# Nanobody variants against rice HCF164

The target is the thioredoxin domain of HCF164, a thioredoxin-like chloroplast protein from rice (Oryza sativa subsp. japonica). The binder is a 125-residue nanobody.

Target sequence: SSASQDAGNPTFPNKDLSRRIALASTIGAVGLFAYQRLDFGGVSLKDLAANATPYEEALSNGKPTVVEFYADWCEVCRELAPDVYKVEQQYKDRVNFVMLNVDNTKWEQELDEFGVEGIPHFAFLDKEGNEEGNVVGRLPKQYFLDNVVALAS

Starting nanobody: EVQLVESGGGLVQPGGSLRLSCAASGFTFRLTPMYWVRQAPGKGLEWVSEISHDGSTTKYPQSVRGRFTISRDNAKNTLYLQMNSLRPEDTAVYYCAKPGPDKQSLGTIPDDDVRGQGTLVTVSS

The predicted pose of the binder on its target:
């Protein structure tokens, strides 16, 4: 396969998110620096949002849908973005990937209907738009993938 | 439109107490971490406290720990700062703040956060 294997080439000197983390880790600054040098994909949360299927289109096109509730300031949302992107590239033909920004008050009704109590919040909708499940917070890529696979079958 | 309106500042003697309030609108307050910052006369902004969206985690710098308490009421879209044992060095304009789009970590003051007009706290004998 062509381009995805280049993830080990860090061209990312940007240190915005990237300040040495003042985590409780005794070597947190070093760990943050090393993590940034391994930057696995460079896909930002804004990139995902820009490429997402509009919500209204997703509800009407007959495909199952993953809805992510997020905010631009959400660190976990940004951390997960490369993994979400990889799964999206595999399943975009069969599954809608929708992103709803919780800072946009347009989505207040959806926040209530999906029971969003924290972010990131992923809701998994079948082809008829019925919610089959949800996942909230930090999650391993495999759990996200498994839910998308189930939705696509 | 995001709006943050602080209130509750005033003149108080050292050792006194004040409670600041911040009324929030225009965003989903109950999902948003919030914080207080202050600016003493002639100084830059200083982070004072932060609170998670559900109130379960609070953080304070050493300069106020044990004296200030941040809290929130998500049903009223209101953030609070209880300030006890006030000292002259606490004199400042106090702002409540919401993280902006590029906020990377709480406990810092990013350029793009949203703040209100502030409320003045003066501590003097």
């Amino acid at each position: 396969s062509s381009a995805s294997q280049d993830a080990g080439n860090p061209t990312f000197p940007n240190k915005d998110l990237s300040r040495r983390i003042a985590l409780a880790s005794t070597i947190g600054a070093v760990g943050l620096f090393a993590y940034q040098r391994l930057d696995f994909g460079g896909v930002s949360l804004k990139d995902l949002a820009a490429n997402a299927t509009p919500y209204e289109e997703a509800l009407s096109n007959g495909k199952p849908t993953v809805v992510e509730f997020y905010a631009d300031w959400c660190e976990v949302c940004r951390e997960l973005a490369p993994d979400v992107y990889k799964v999206e590239q595999q399943y975009k033909d069969r599954v809608n990937f929708v992103m709803l920004n919780v800072d946009n008050t347009k989505w207040e009704q959806e926040l209530d209907e999906f029971g969003v109590e924290g972010i990131p919040h992923f809701a998994f909708l079948d082809k008829e738009g019925n919610e089959e499940g949800n996942v909230v917070g930090r999650l391993p890529k495999q759990y996200f993938l498994d839910n998308v696979v189930a939705l696509a079958s | 439109e995001v709006q943050l309106v602080e209130s509750g500042g005033g003149l108080v003697q050292p050792g006194g107490s004040l409670r600041l309030s911040c009324a929030a609108s225009g965003f989903t307050f109950r999902l948003t971490p919030m914080y207080w910052v202050r600016q003493a006369p002639g100084k830059g902004l200083e982070w004072v406290s932060e609170i998670s969206h559900d109130g379960s985690t609070t953080k304070y710098p050493q300069s106020v720990r044990g004296r200030f308490t941040i809290s929130r009421d998500n049903a009223k879209n209101t953030l609070y700062l209880q300030m006890n044992s006030l000292r002259p060095e606490d004199t400042a304009v106090y702002y409540c703040a919401k993280p902006g789009p590029d906020k990377q970590s709480l406990g810092t003051i990013p350029d793009d956060d949203v703040r209100g007009q502030g409320t003045l706290v003066t501590v003097s004998s």

The target site spans loops and helices. It offers aromatic W73, hydrophobic V102, L111 and V116, acidic D72, E75, D103, D112 and E117, and basic K46 and R78. The nanobody meets it with its three binding loops, CDR1, CDR2 and CDR3. Numbering runs sequentially along each chain, not by an antibody scheme.

All structures and binding effects here are computed, not measured. Each variant is built on the running best, initially the starting nanobody, and compared with it.

## P101H/Q104N

In CDR3, P101 rests against target D72, and Q104 hydrogen-bonds to target R78. What happens when they become histidine and asparagine?

Predicted binding is about the same, and neither mutation is kept. H101 still meets target D72, but N104 has no steady partner. The pose shifts and binder K103 loses its backbone hydrogen bond to target R78, so this particular arrangement seems dispensable.

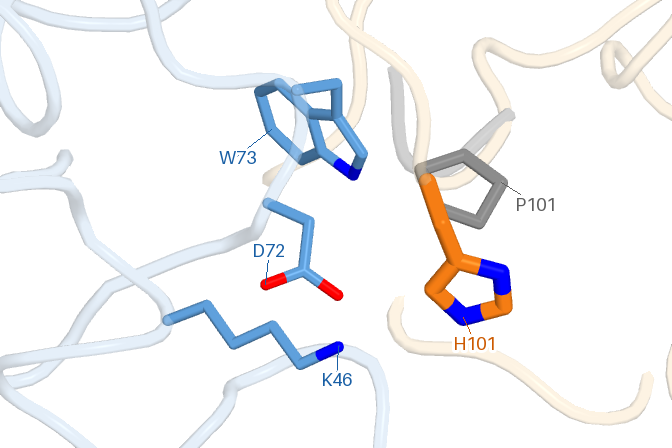
P101H beside target K46, D72 and W73, with the old side chain gray, the new one orange and target residues blue. Dashes in these pictures mark polar contacts in a single prediction; the text counts only contacts that most of the models share.

## P99T/T108D

CDR3 residue P99 lies against target W73, while T108 has no steady target contact. How do threonine at 99 and aspartate at 108 fare?

The variant underperforms in silico and is dropped. It yields no reliable pose. Losing the proline ring against tryptophan is a plausible cause, though the added charge may also matter.

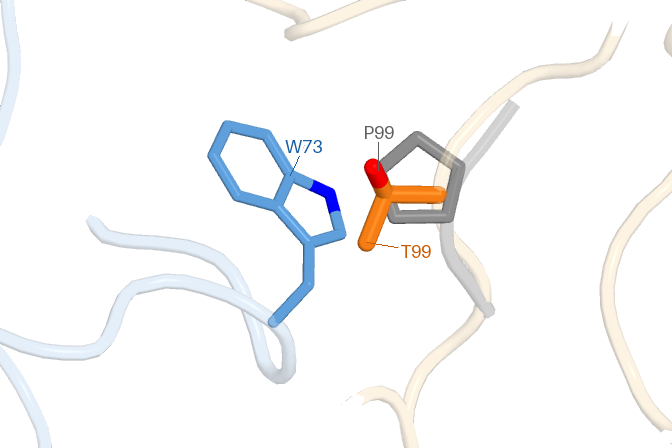
P99T beside target W73.

## P101Y

Can tyrosine take the place of binder P101 against target D72?

This mutation is predicted to diminish binding greatly, and the complex cannot be modelled with confidence. Since histidine is tolerated alongside Q104N, the larger tyrosine may exceed the available room. Proline stays.

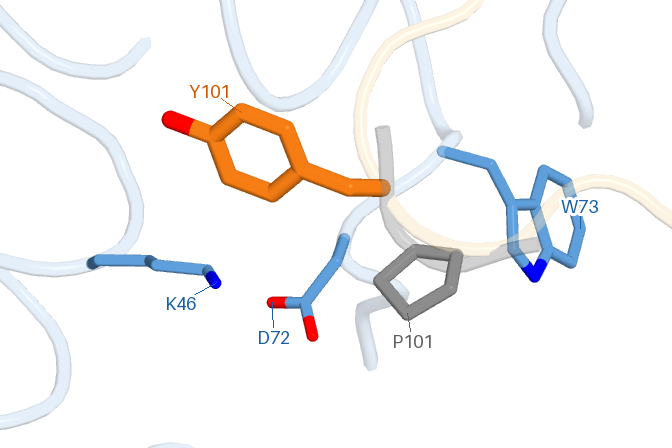
P101Y near target K46, D72 and W73.

## L31F/G100N

L31 in CDR1 nestles among target V102, L111, V116 and E117, and G100 in CDR3 grazes target W73. What do phenylalanine and asparagine do here?

The result is a much poorer predicted binder, with no dependable pose, and is set aside. Phenylalanine may overfill the hydrophobic patch, or asparagine may crowd a turn suited to glycine.

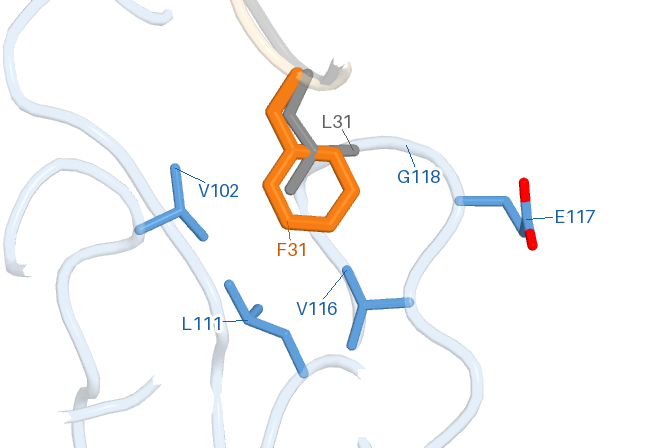
L31F, overlaid on the earlier pose, among target V102, L111, V116 and E117.

## K103G/Q104S

Binder K103 leans on target W73, and both its backbone and neighbouring Q104 hydrogen-bond to target R78. What follows from trimming them to glycine and serine?

The modelled interface is about as good as before, so the running best stands. In a shifted pose, G103 only brushes target W73 and R78, and S104 skims target E75. A new backbone hydrogen bond from binder D102 to target R78 may offset the losses.

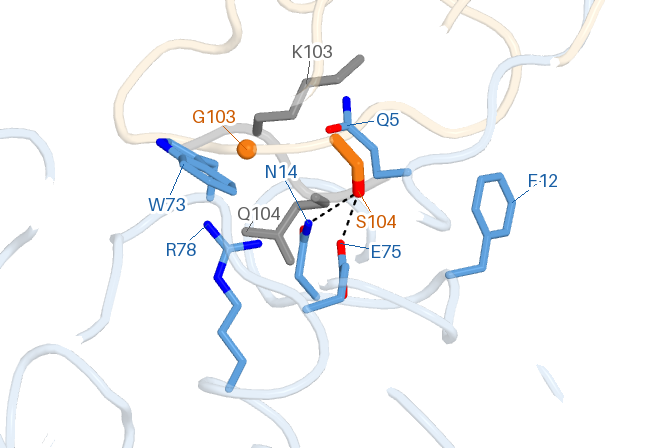
K103G/Q104S near target W73, E75 and R78, with the old binder overlaid on the new pose.

## P99M/D102A

Binder P99 contacts target W73, and binder D102 forms a salt bridge with target K46. How do methionine and alanine compare?

The variant is predicted to bind far more weakly and is discarded. No trustworthy pose emerges. Both variants that replace P99 lose ground, hinting that its rigid ring matters, but here the removed salt bridge could also be responsible.

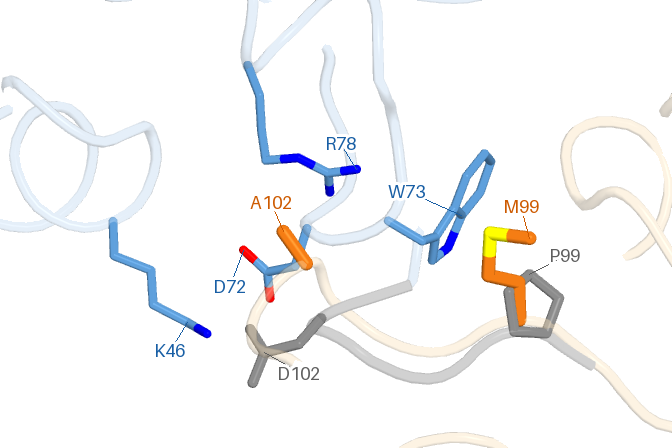
P99M/D102A, overlaid on the earlier pose, with target K46, D72, W73 and R78.

## L31I/S105W

Binder L31 occupies the hydrophobic patch, while S105 in CDR3 just reaches target E75. What if they become isoleucine and tryptophan?

The pair underperforms badly in silico, leaves the pose uncertain and is not kept. Isoleucine branches closer to the backbone than leucine and may fit poorly, or tryptophan may be too bulky for its position.

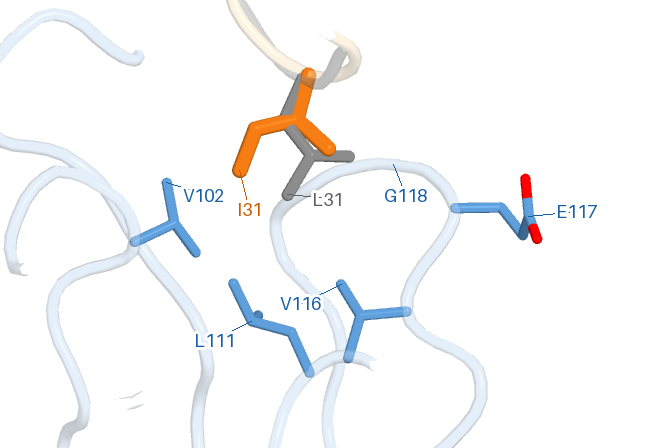
L31I, overlaid on the earlier pose, among target V102, L111, V116 and E117.

## T32P/S105G

T32 in CDR1 sits against target W73, and binder S105 lightly touches target E75. What comes of proline at 32 and glycine at 105?

Together they are predicted to boost binding, and this variant becomes the running best. P32 keeps the W73 contact, while G105 has no steady partner. As the pose shifts, binder R30 gains a salt bridge to target E117, and binder T28 and H53 lose hydrogen bonds to the target backbone. Altered loop shape may explain the gain, but neither mutation can be credited alone.

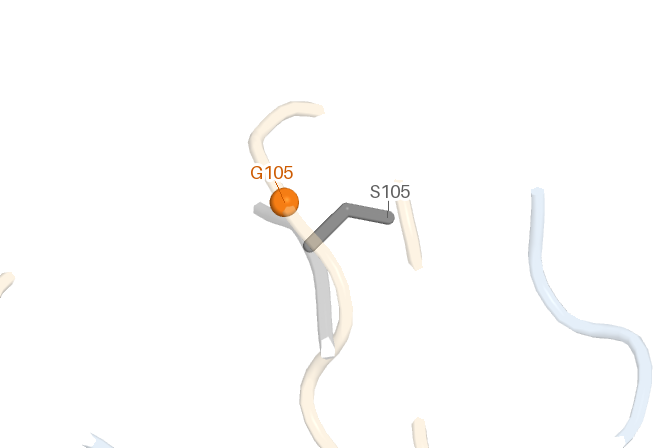
S105G, with the old binder overlaid on the new pose.

## Q104D/L106P

In CDR3, Q104 now only grazes target E75 and R78, and L106 has no lasting target contact. How does the nanobody respond to aspartate and proline?

The modelled interface improves, and both mutations are carried forward. The contacts do not explain why: D104 lies near the like-charged target E75, and P106 has no steady partner. Proline might help by restricting the loop's motion.

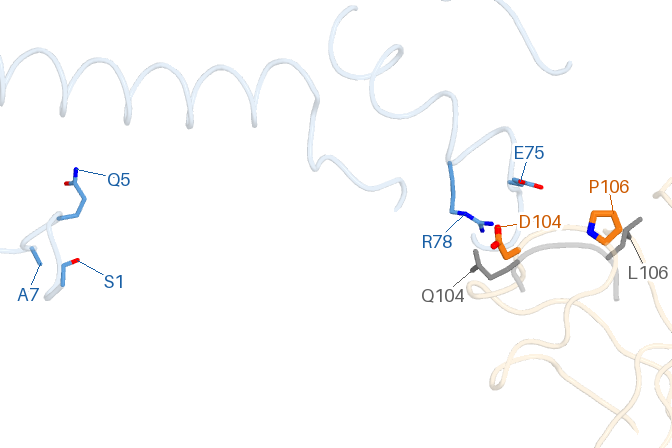
Q104D/L106P with target residues including E75 and R78.

## P32S/H53G

Binder P32 presses on target W73, while H53 in CDR2 skims target E117 and G118. What is the effect of serine and glycine?

This variant is a poorer predicted binder and is left behind. S32 hardly reaches W73 and G53 has no steady contact, although binder T28 regains its hydrogen bond to the backbone of target V102. Reduced packing at either position could account for the decline.

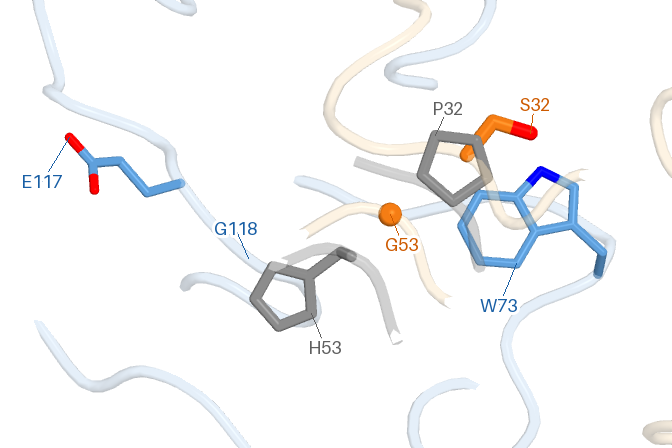
P32S/H53G beside target W73, E117 and G118.

## T28N/G100V

T28 in CDR1 rests on target L111, and binder G100 brushes target W73. Do asparagine and valine suit these spots?

The modelled interface deteriorates sharply, with no reliable pose, and the running best is unchanged. Both variants that replace G100 fare very poorly, suggesting little room there, though each carries another mutation.

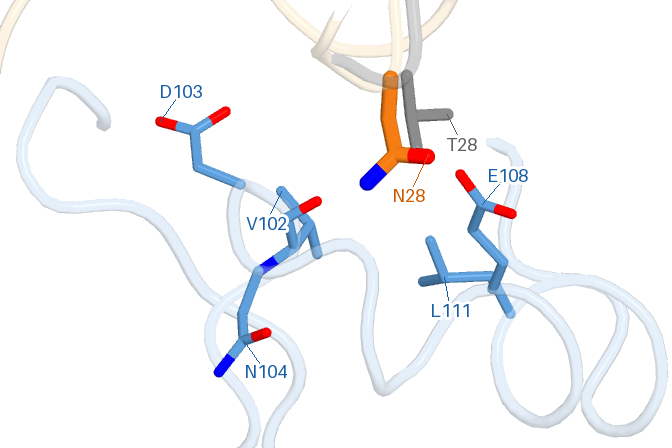
T28N, overlaid on the earlier pose, near target V102, D103, E108 and L111.

## K103D

Binder K103 hydrogen-bonds through its backbone to target R78. What does reversing its charge do?

The nanobody is predicted to bind much more weakly, so the mutation is rejected. The pose shifts, leaving the new aspartate with only a glancing contact to target K46. Since glycine is tolerated here alongside Q104S, the likelier problem is added negative charge, between the binder's D102 and D104 and facing an acidic surface.

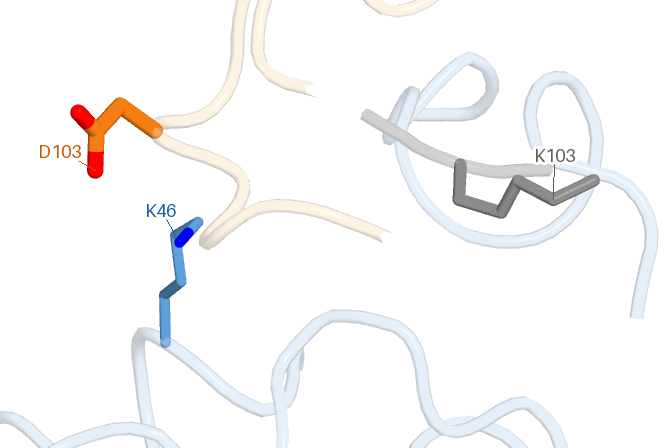
K103D near target K46, with the old binder overlaid on the new pose.

## D104T

Binder D104 sits close to another acid, target E75. Does neutral threonine make a difference?

Predicted binding hardly changes, and aspartate stays. T104 lightly touches target E75 and R78. The like-charge pairing apparently costs little, and the earlier gain from Q104D/L106P seems not to require aspartate itself.

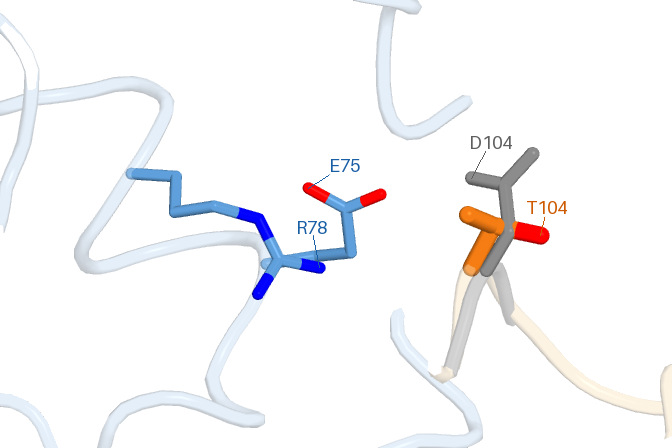
D104T near target E75 and R78, with the old binder overlaid on the new pose.

## K103Y

Binder K103 holds target R78 through a backbone hydrogen bond. How does tyrosine fare in its place?

It outperforms lysine in silico and joins the running best. Y103 keeps the backbone bond and also lies against target W73 and E75. Its broad ring probably adds useful packing without bringing negative charge.

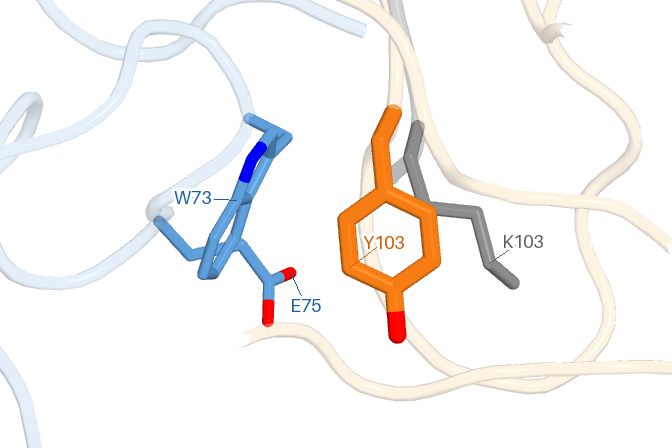
K103Y beside target W73 and E75.

## P32I/P101E

Binder P32 contacts target W73, while P101 meets target D72 and makes a backbone hydrogen bond to target R78. What happens with isoleucine and glutamate?

The pair is predicted to diminish binding severely and is dropped. I32 still touches W73. E101 gains a salt bridge to target K46, but lacks the R78 bond and presses its charge close to D72. Repulsion or lost proline rigidity may outweigh the new bridge, and I32 may contribute too.

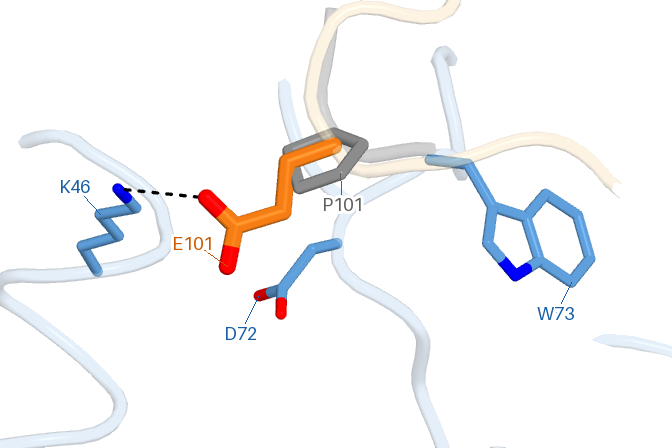
P101E beside target K46, D72 and W73.

## P32T/D104R

With binder P32 against target W73 and binder D104 near target E75, what do threonine and arginine bring?

The variant performs about equally in silico and is not adopted. T32 maintains the W73 contact, and binder T28 recovers its hydrogen bond to the backbone of target V102. R104 lies near target R78, exchanging one like-charge neighbour for another, which may explain the even result.

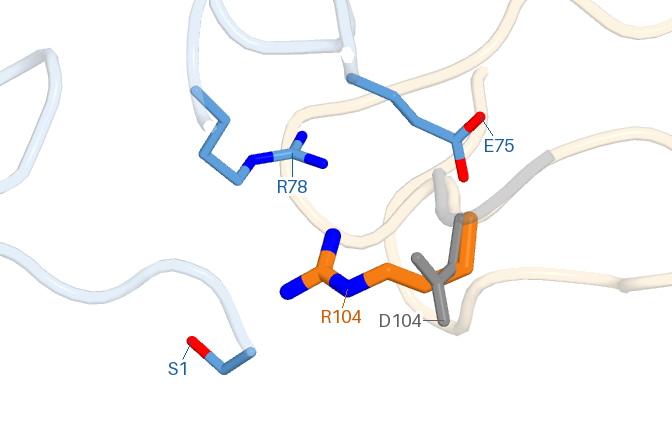
D104R with target S1, E75 and R78.

## The overall best design

The best design carries T32P/K103Y/Q104D/S105G/L106P and is predicted to bind far more tightly than the start, with a confidently modelled interface.

Final sequence: EVQLVESGGGLVQPGGSLRLSCAASGFTFRLPPMYWVRQAPGKGLEWVSEISHDGSTTKYPQSVRGRFTISRDNAKNTLYLQMNSLRPEDTAVYYCAKPGPDYDGPGTIPDDDVRGQGTLVTVSS

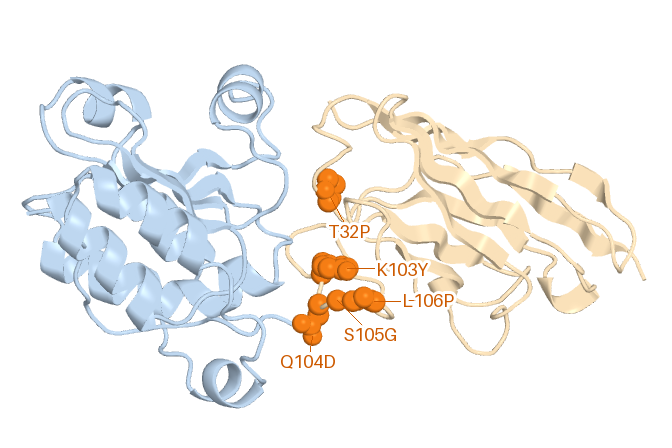
The whole final complex, with the target pale blue, the binder pale orange and side chains that differ from the start as orange spheres.

## What this target wants from a binder

The predictions favor surrounding target W73 with rings: binder P32, P33, P99 and Y103. Tyrosine at 103 is the one gain traced to a single mutation, while threonine also appears workable at 32. On the hydrophobic patch, they favor leucine at binder position 31, with T28 against target L111.

Salt bridges join binder R30 to target D112 and binder K98 to target D103, although no variant tests them. Binder R30 and H53 hydrogen-bond to the target backbone. In CDR3, the backbones of P101 and Y103 engage target R78, and that of G105 engages target E75. Position 104 appears to accept varied polar side chains.

The predictions disfavor tyrosine at binder position 101 and aspartate at 103. Less certainly, because the evidence comes from paired mutations, they also argue against replacing L31 or P99, enlarging G100, or placing an acid at 101 beside target D72.